# Nanobody recognition of a helical site on phosphoribosyl-ATP pyrophosphatase

A helical surface that mixes acids and amides with small hydrophobic groups poses a double problem: a binder must cover the nonpolar atoms while giving the polar ones partners in place of water. Phosphoribosyl-ATP pyrophosphatase from Chloroflexota presented such a site to a 120-residue nanobody. All structures and outcomes here came from a predictive model, and real binding may differ.

Target sequence: MSDVLETLFATILDRQANPRPGSYTARLLDAGEDEVLKKVGEEAMEVILAAKGQGDEQLIFEVADLFYHLLVLLAARGLTLADVEAELVQRRR

Starting nanobody: QVQLQESGGGLVQAGGSLRLSCAASGSSISDHLVGWYRQAPGKQRELLASITSRGIAAYADSVKDRFTISRDNAKNTVYLQINSLKPEDTAVYYCNSIIHRRGQPPESYWGQGTQVTVSS

Backbone model:
Amino acid sequence: MSDVLETLFATILDRQANPRPGSYTARLLDAGEDEVLKKVGEEAMEVILAAKGQGDEQLIFEVADLFYHLLVLLAARGLTLADVEAELVQRRR
Amino acid sequence: QVQLQESGGGLVQAGGSLRLSCAASGSSISDHLVGWYRQAPGKQRELLASITSRGIAAYADSVKDRFTISRDNAKNTVYLQINSLKPEDTAVYYCNSIIHRRGQPPESYWGQGTQVTVSS
Repeated sequence: MSDVLETLFATILDRQANPRPGSYTARLLDAGEDEVLKKVGEEAMEVILAAKGQGDEQLIFEVADLFYHLLVLLAARGLTLADVEAELVQRRR
Repeated sequence: QVQLQESGGGLVQAGGSLRLSCAASGSSISDHLVGWYRQAPGKQRELLASITSRGIAAYADSVKDRFTISRDNAKNTVYLQINSLKPEDTAVYYCNSIIHRRGQPPESYWGQGTQVTVSS
């Protein structure tokens, strides 16, 4: 995993542990796990739509947005980016 | 239970430098996400820099060319080197330590802060 994803996950943990006014991440986590799950599904659909006809820039945007919401889901469950990395390492065979 | 104590603040001339220290006691912070914040009078506390347990640092755009965060796990301490100081850097500087254990909400610990005052 890139250093960028690690620092993004660290930012999400900071927002979870130290909520601030105006933080989208804090509002999303406060709304509850069902809202996070809904966002993951929505962003996955946006990736599909972008891939089918909205161009590479939009596809990159939607993939990044999906990664962000997946990381929020991990944080909400007390899981880490490292947990996912460990699973991916096992699959590289 | 982690207790954090900041030190290294003080009065400094514009263009000067300070090294802030965040010493932890009670338990190790080697697995913690550690951040430095500051708060000027009348303003919200702002995140300046963070360092992960693996040593990956990130910085706010406003300070990325002047500030450096580092950790020394043997001394249970995190540092913030603050260079090329400007009067607008005047604030109380706080250390924050976060641990996130599987299946639990994150635990966050704060120090009491150290004052940095930059004179023109």

Residues were numbered sequentially along each chain, without an antibody numbering scheme. Each candidate was made from, and compared with, the best design so far, called the baseline.

## Contacts of CDR3 and CDR2

The first candidate combined G103Q and P106N in CDR3. The binder's Gly103 had a backbone hydrogen bond with the target's Gly78, and its Pro106 rested on the target's Gln16 and Ala17. The result was a large predicted loss, with no reliable placement of the nanobody. Glycine permits unusual backbone angles and proline restricts them, so either mutation may have reshaped the loop.

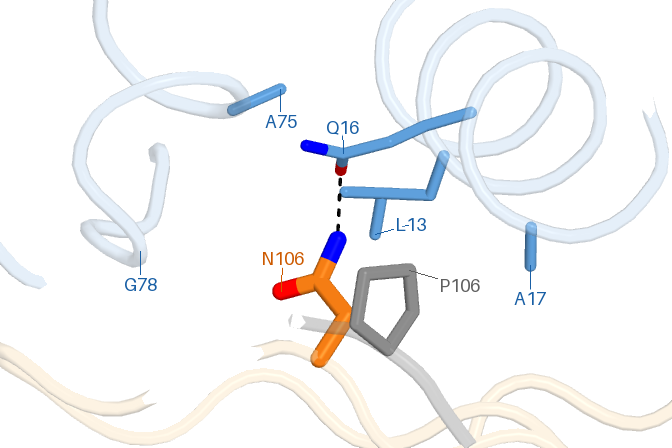
P106N beside the target's Leu13, Gln16 and Ala17, with the old side chain gray, the new one orange and target residues blue. Only one of the repeated predictions is pictured each time, with dashes for its possible hydrogen bonds; the text follows the consensus of the predictions, so the two can differ.

S108L replaced a CDR3 serine that was hydrogen-bonded to the target's Asn18. This alone caused a large predicted loss and left the complex uncertain. Leucine has no hydroxyl to offer the amide and may also have been too bulky.

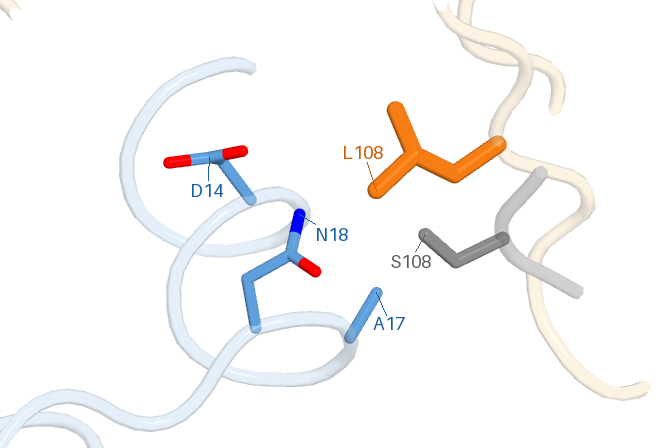
S108L with the target's Asp14, Ala17 and Asn18.

T52P and G103S altered the CDR2 threonine that touched and hydrogen-bonded to the target's Glu6, along with the glycine bonded to its Gly78. A large predicted loss followed, without a trustworthy binding mode. Proline cannot donate a hydrogen bond and serine is less flexible than glycine, but their effects were not separated.

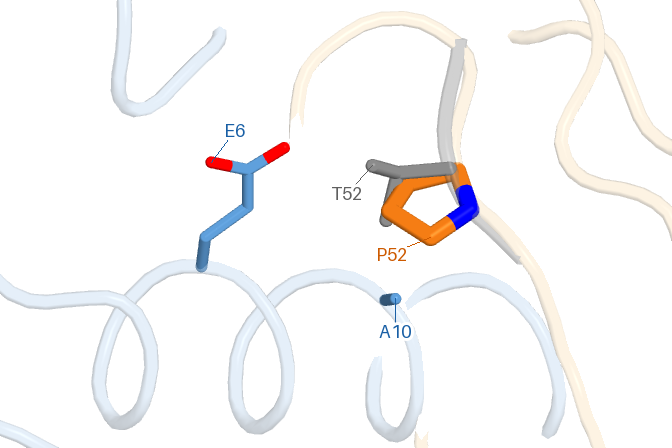
T52P, laid onto the earlier design's pose, with the target's Glu6 and Ala10.

I56Y enlarged a CDR2 residue lying against the target's Asp3 and Glu6, while S108V removed the hydroxyl bonded to its Asn18. The predicted loss was large, and the model could not place the binder with confidence. Valine might have repeated leucine's problem at 108, leaving the effect of tyrosine unknown.

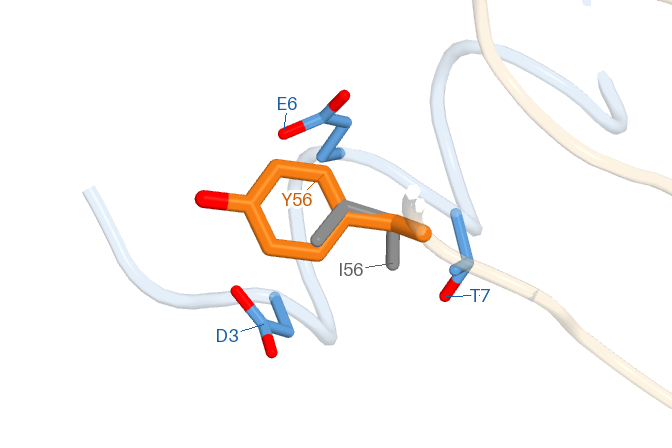
I56Y, superimposed on the earlier design's pose, with the target's Asp3, Glu6 and Thr7.

## CDR3 from Gly78 to Asn18

H100Q changed a CDR3 histidine in contact with the target's Leu13, Ala75 and Gly78. It produced a predicted gain and became the baseline. Glutamine stayed against Leu13 and Gly78 and hydrogen-bonded to the Ala75 backbone, while the binder's Leu33, Ile98 and Pro106 all gained contact with Leu13. Removing the rigid ring may have let these nonpolar side chains close around the target's leucine.

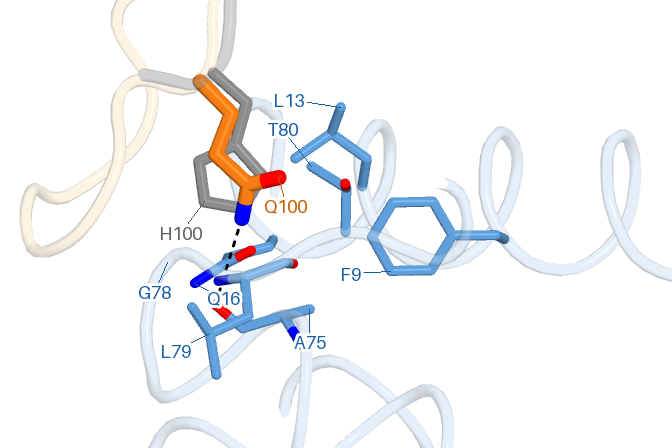
H100Q among the target's Phe9, Leu13, Ala75 and Gly78.

Q100S then shortened that glutamine, together with Q104R at a CDR3 position that only grazed the target's Gly78. The pair gave a further predicted gain and was carried forward. Ser100 lightly brushed the target's Leu13, Gly78 and Thr80, Arg104 remained peripheral, and the binder's Gly103 gained a backbone hydrogen bond with the target's Arg77. Glutamine's bond to Ala75 was thus dispensable. The loop may have settled better, though neither mutation could be credited alone.

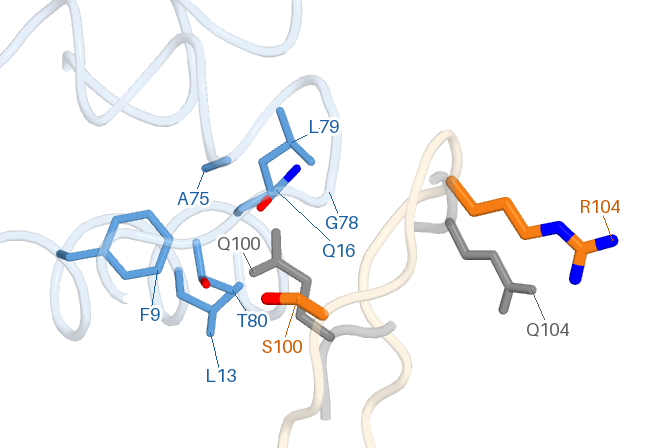
Q100S and Q104R with the target's Leu13, Ala75, Gly78 and Thr80.

P106M replaced the proline that now covered the target's Leu13, Gln16 and Ala17. A large predicted loss resulted. Methionine reached the same residues, but the binder's Ile98 lost contact with the target's Leu13 and Asp14, and its Arg102 lost a salt bridge to the target's Asp83. Such distant effects suggested that the proline ring braced CDR3, consistent with the earlier candidate containing P106N.

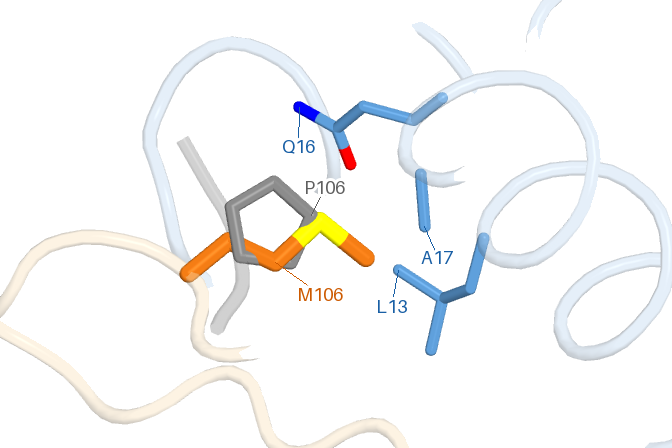
P106M against the target's Leu13, Gln16 and Ala17.

S108K lengthened a serine that, in this baseline, only skimmed the target's Ala17 and Asn18. The outcome was a large predicted loss with no dependable complex. Since lysine can donate hydrogen bonds, size or charge may have mattered here; limited room would fit the leucine and valine candidates as well.

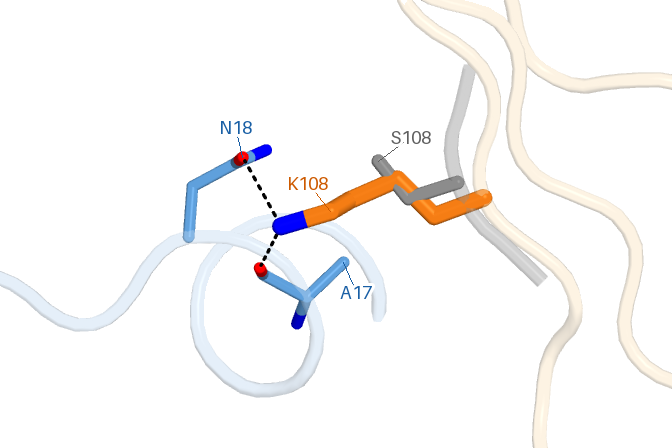
S108K near the target's Ala17 and Asn18.

## CDR2 and the start of the target chain

I56R and A58G changed the binder's isoleucine against the target's Asp3 and Glu6 and its alanine at the edge of the target's Thr7. They brought a large predicted loss, and the binder's position became unreliable. Although arginine complements acids, it may have fitted poorly, or glycine may have loosened the local backbone.

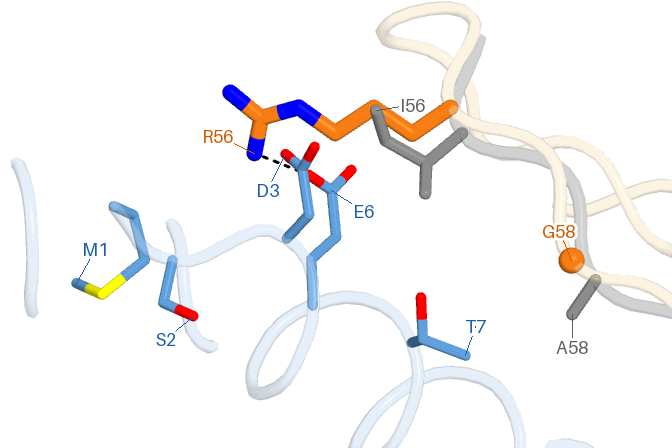
I56R and A58G with the target's Asp3, Glu6 and Thr7.

L33F enlarged the CDR1 leucine on the target's Ala10 and Leu13, and R104I replaced the binder's arginine skirting Gly78. For this pair the model gave a large predicted loss and no convincing arrangement. Crowding of the helix by phenylalanine was plausible, but a contribution from isoleucine could not be excluded.

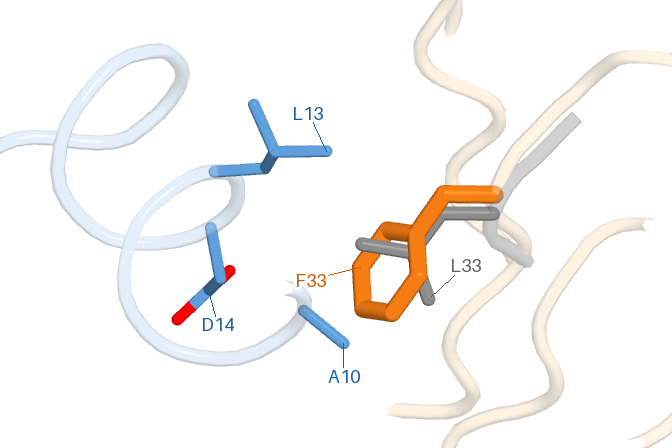
L33F facing the target's Ala10, Leu13 and Asp14.

I56V trimmed the isoleucine beside the target's Asp3 and Glu6, while E107L replaced a CDR3 glutamate with no persistent target contact. This candidate showed a predicted gain and became the baseline. Valine kept both neighbours, and Leu107 also stayed clear of the target, so the contacts did not explain the gain. Removing a negative charge might have eased repulsion from the acidic site.

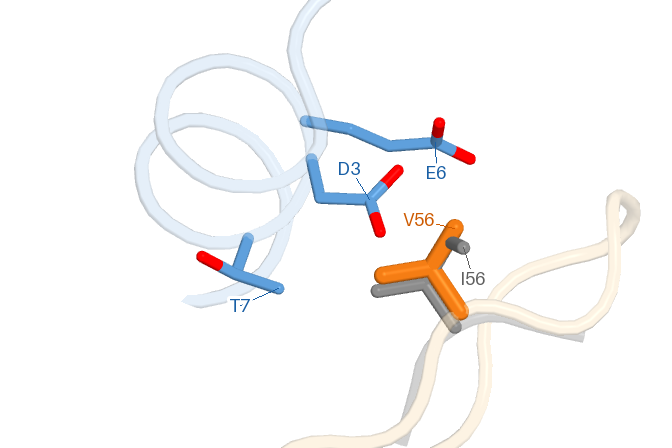
I56V with the target's Asp3, Glu6 and Thr7.

A57S added a hydroxyl to a CDR2 alanine in marginal contact with the target's Thr7. The prediction was essentially unchanged, and the baseline stood. Serine was equally marginal, apparently finding no useful partner.

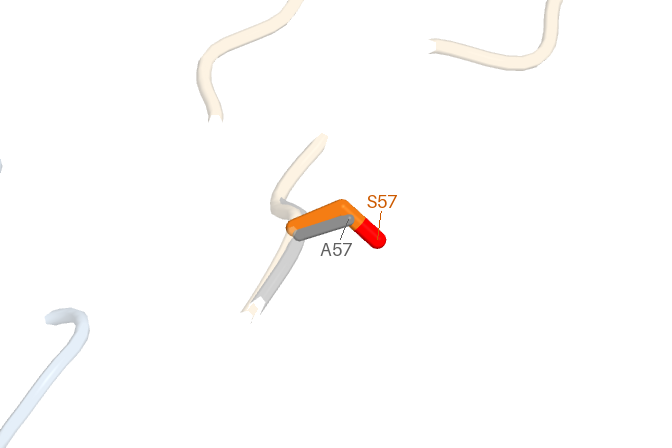
A57S, with no target residue close enough to be drawn.

A57P put a ring in place of the same alanine. This too was neutral in the model and was not adopted. Proline again only grazed the target's Thr7, suggesting a tolerant position on the fringe of the interface.

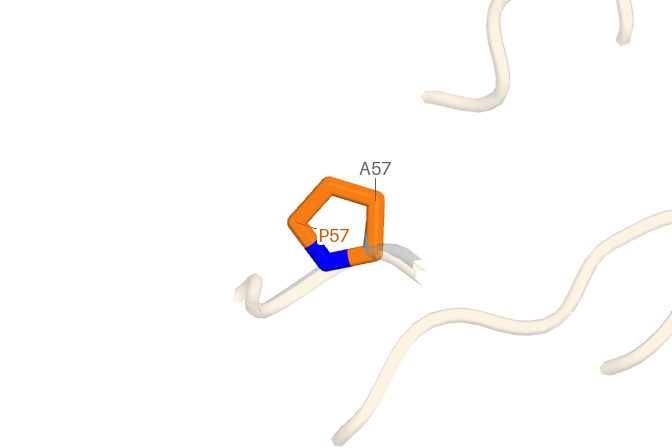
A57P, shown without target residues because none was near enough.

## The Asn18 region and the charged edges

N96T replaced a CDR3 asparagine that hydrogen-bonded to the target's Asn18, as the binder's Tyr37 and Ser108 also did in this baseline. The predicted loss was large. Threonine scarcely reached Asn18, and the bonds from Tyr37 and Ser108 disappeared, although one formed from the framework's Trp110. Asn96 probably held the target's amide in position for the surrounding network.

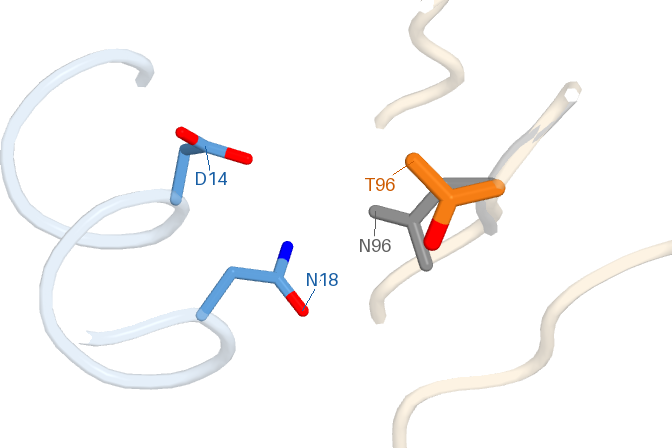
N96T with the target's Asp14 and Asn18.

R54N removed a CDR2 arginine salt-bridged to the target's Glu6 and Glu85, while S100V replaced the serine lightly touching its Leu13, Gly78 and Thr80. Together they gave a predicted loss, milder than the preceding one. Asn54 touched and hydrogen-bonded to Glu6 but could form no salt bridge, and Val100 made fuller contact with the serine's neighbours. Lost charge pairing was a likely cause, though valine's own effect was unresolved.

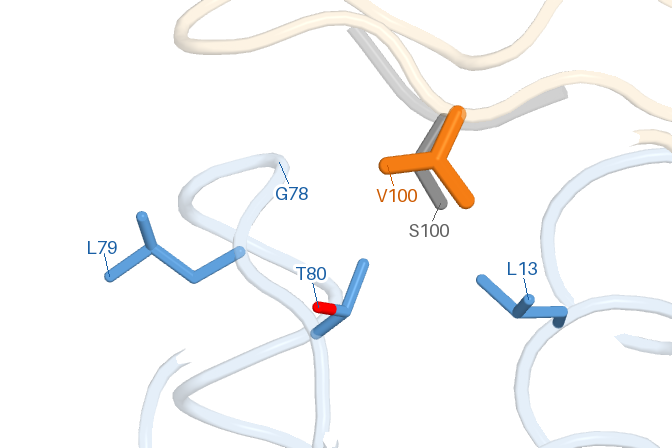
S100V beside the target's Leu13, Gly78, Leu79 and Thr80.

I98L exchanged the CDR3 isoleucine lying across the target's Leu13, Asp14 and Ala17 for its isomer. A large predicted loss ensued. Leucine touched the same residues, but the binder's Ser108 lost its hydrogen bond to Asn18. Moving the branch point may have disturbed that neighbouring polar site.

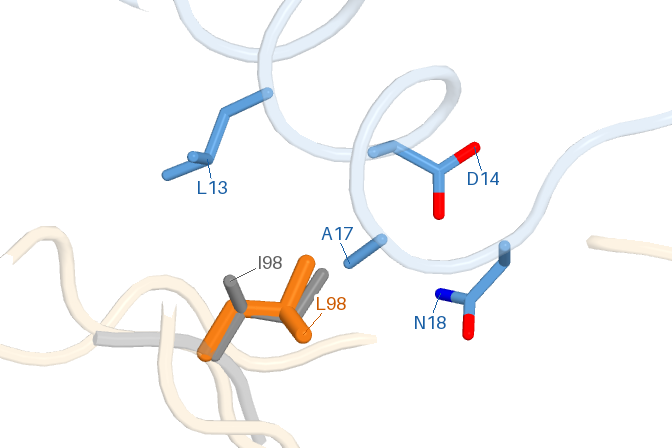
I98L with the target's Leu13, Asp14, Ala17 and Asn18.

V56A shortened the valine against the target's Asp3 and Glu6, and R102E reversed the charge of a CDR3 arginine that lay along its Leu79 and paired with its Asp83. The combination led to a large predicted loss, with no credible binding geometry. Glutamate would be expected to repel Asp83, while alanine may have given up useful contact.

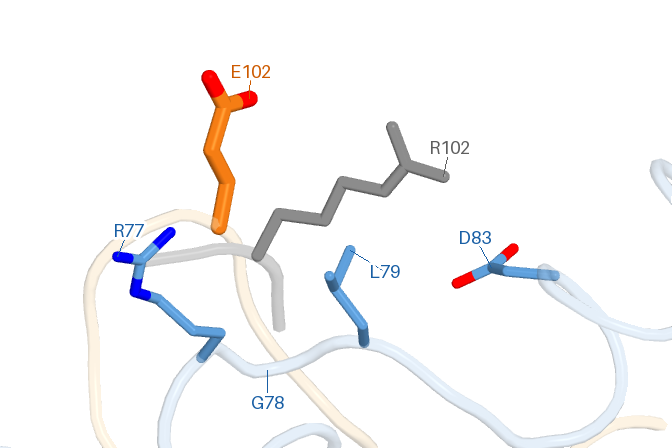
R102E, overlaid on the earlier design's pose, with the target's Arg77, Leu79 and Asp83.

## Requirements of the site

The best design carried I56V, H100S (reached by way of glutamine), Q104R and E107L. It showed a large predicted gain over the start, with a confidently modelled interface.

Final nanobody: QVQLQESGGGLVQAGGSLRLSCAASGSSISDHLVGWYRQAPGKQRELLASITSRGVAAYADSVKDRFTISRDNAKNTVYLQINSLKPEDTAVYYCNSIISRRGRPPLSYWGQGTQVTVSS

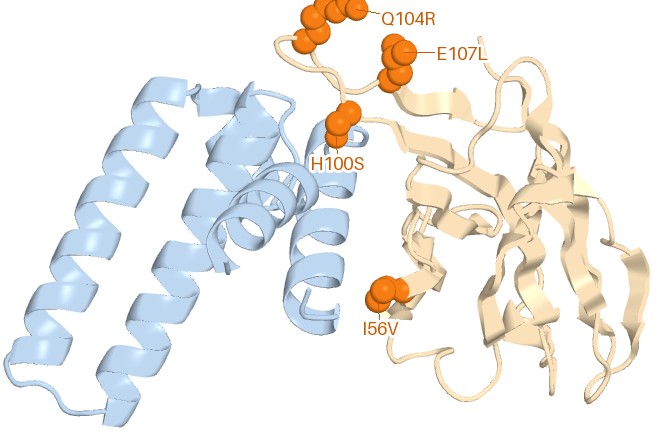
The final complex, with the target pale blue, the binder pale orange and side chains that differ from the start as orange spheres.

The predictions favored a closely fitted nonpolar cover for the target's Ala10, Leu13 and Ala17, supplied by the binder's Leu33, Ile98 and Pro106. The target's Asn18 was best served by Asn96, a small Ser108 and Tyr37, which also bonded to its Asp14. Single mutations gave the firmest evidence, supporting isoleucine at 98, proline at 106, asparagine at 96, serine at 108, and glutamine over histidine at 100, where serine later also served.

With less certainty, because the mutations came in pairs, the predictions favored binder arginines at 54 and 102 facing the target's Glu6, Glu85 and Asp83, a hydroxyl at 52 for Glu6, a compact branched side chain at 56, and glycine at 103 for backbone pairing near the target's Arg77. Binder position 57 tolerated change. The model argued against added bulk beside Asn18, loss of the CDR3 proline and, tentatively, negative charge facing the target's acids. Even substitutions that kept their own contacts could disrupt others.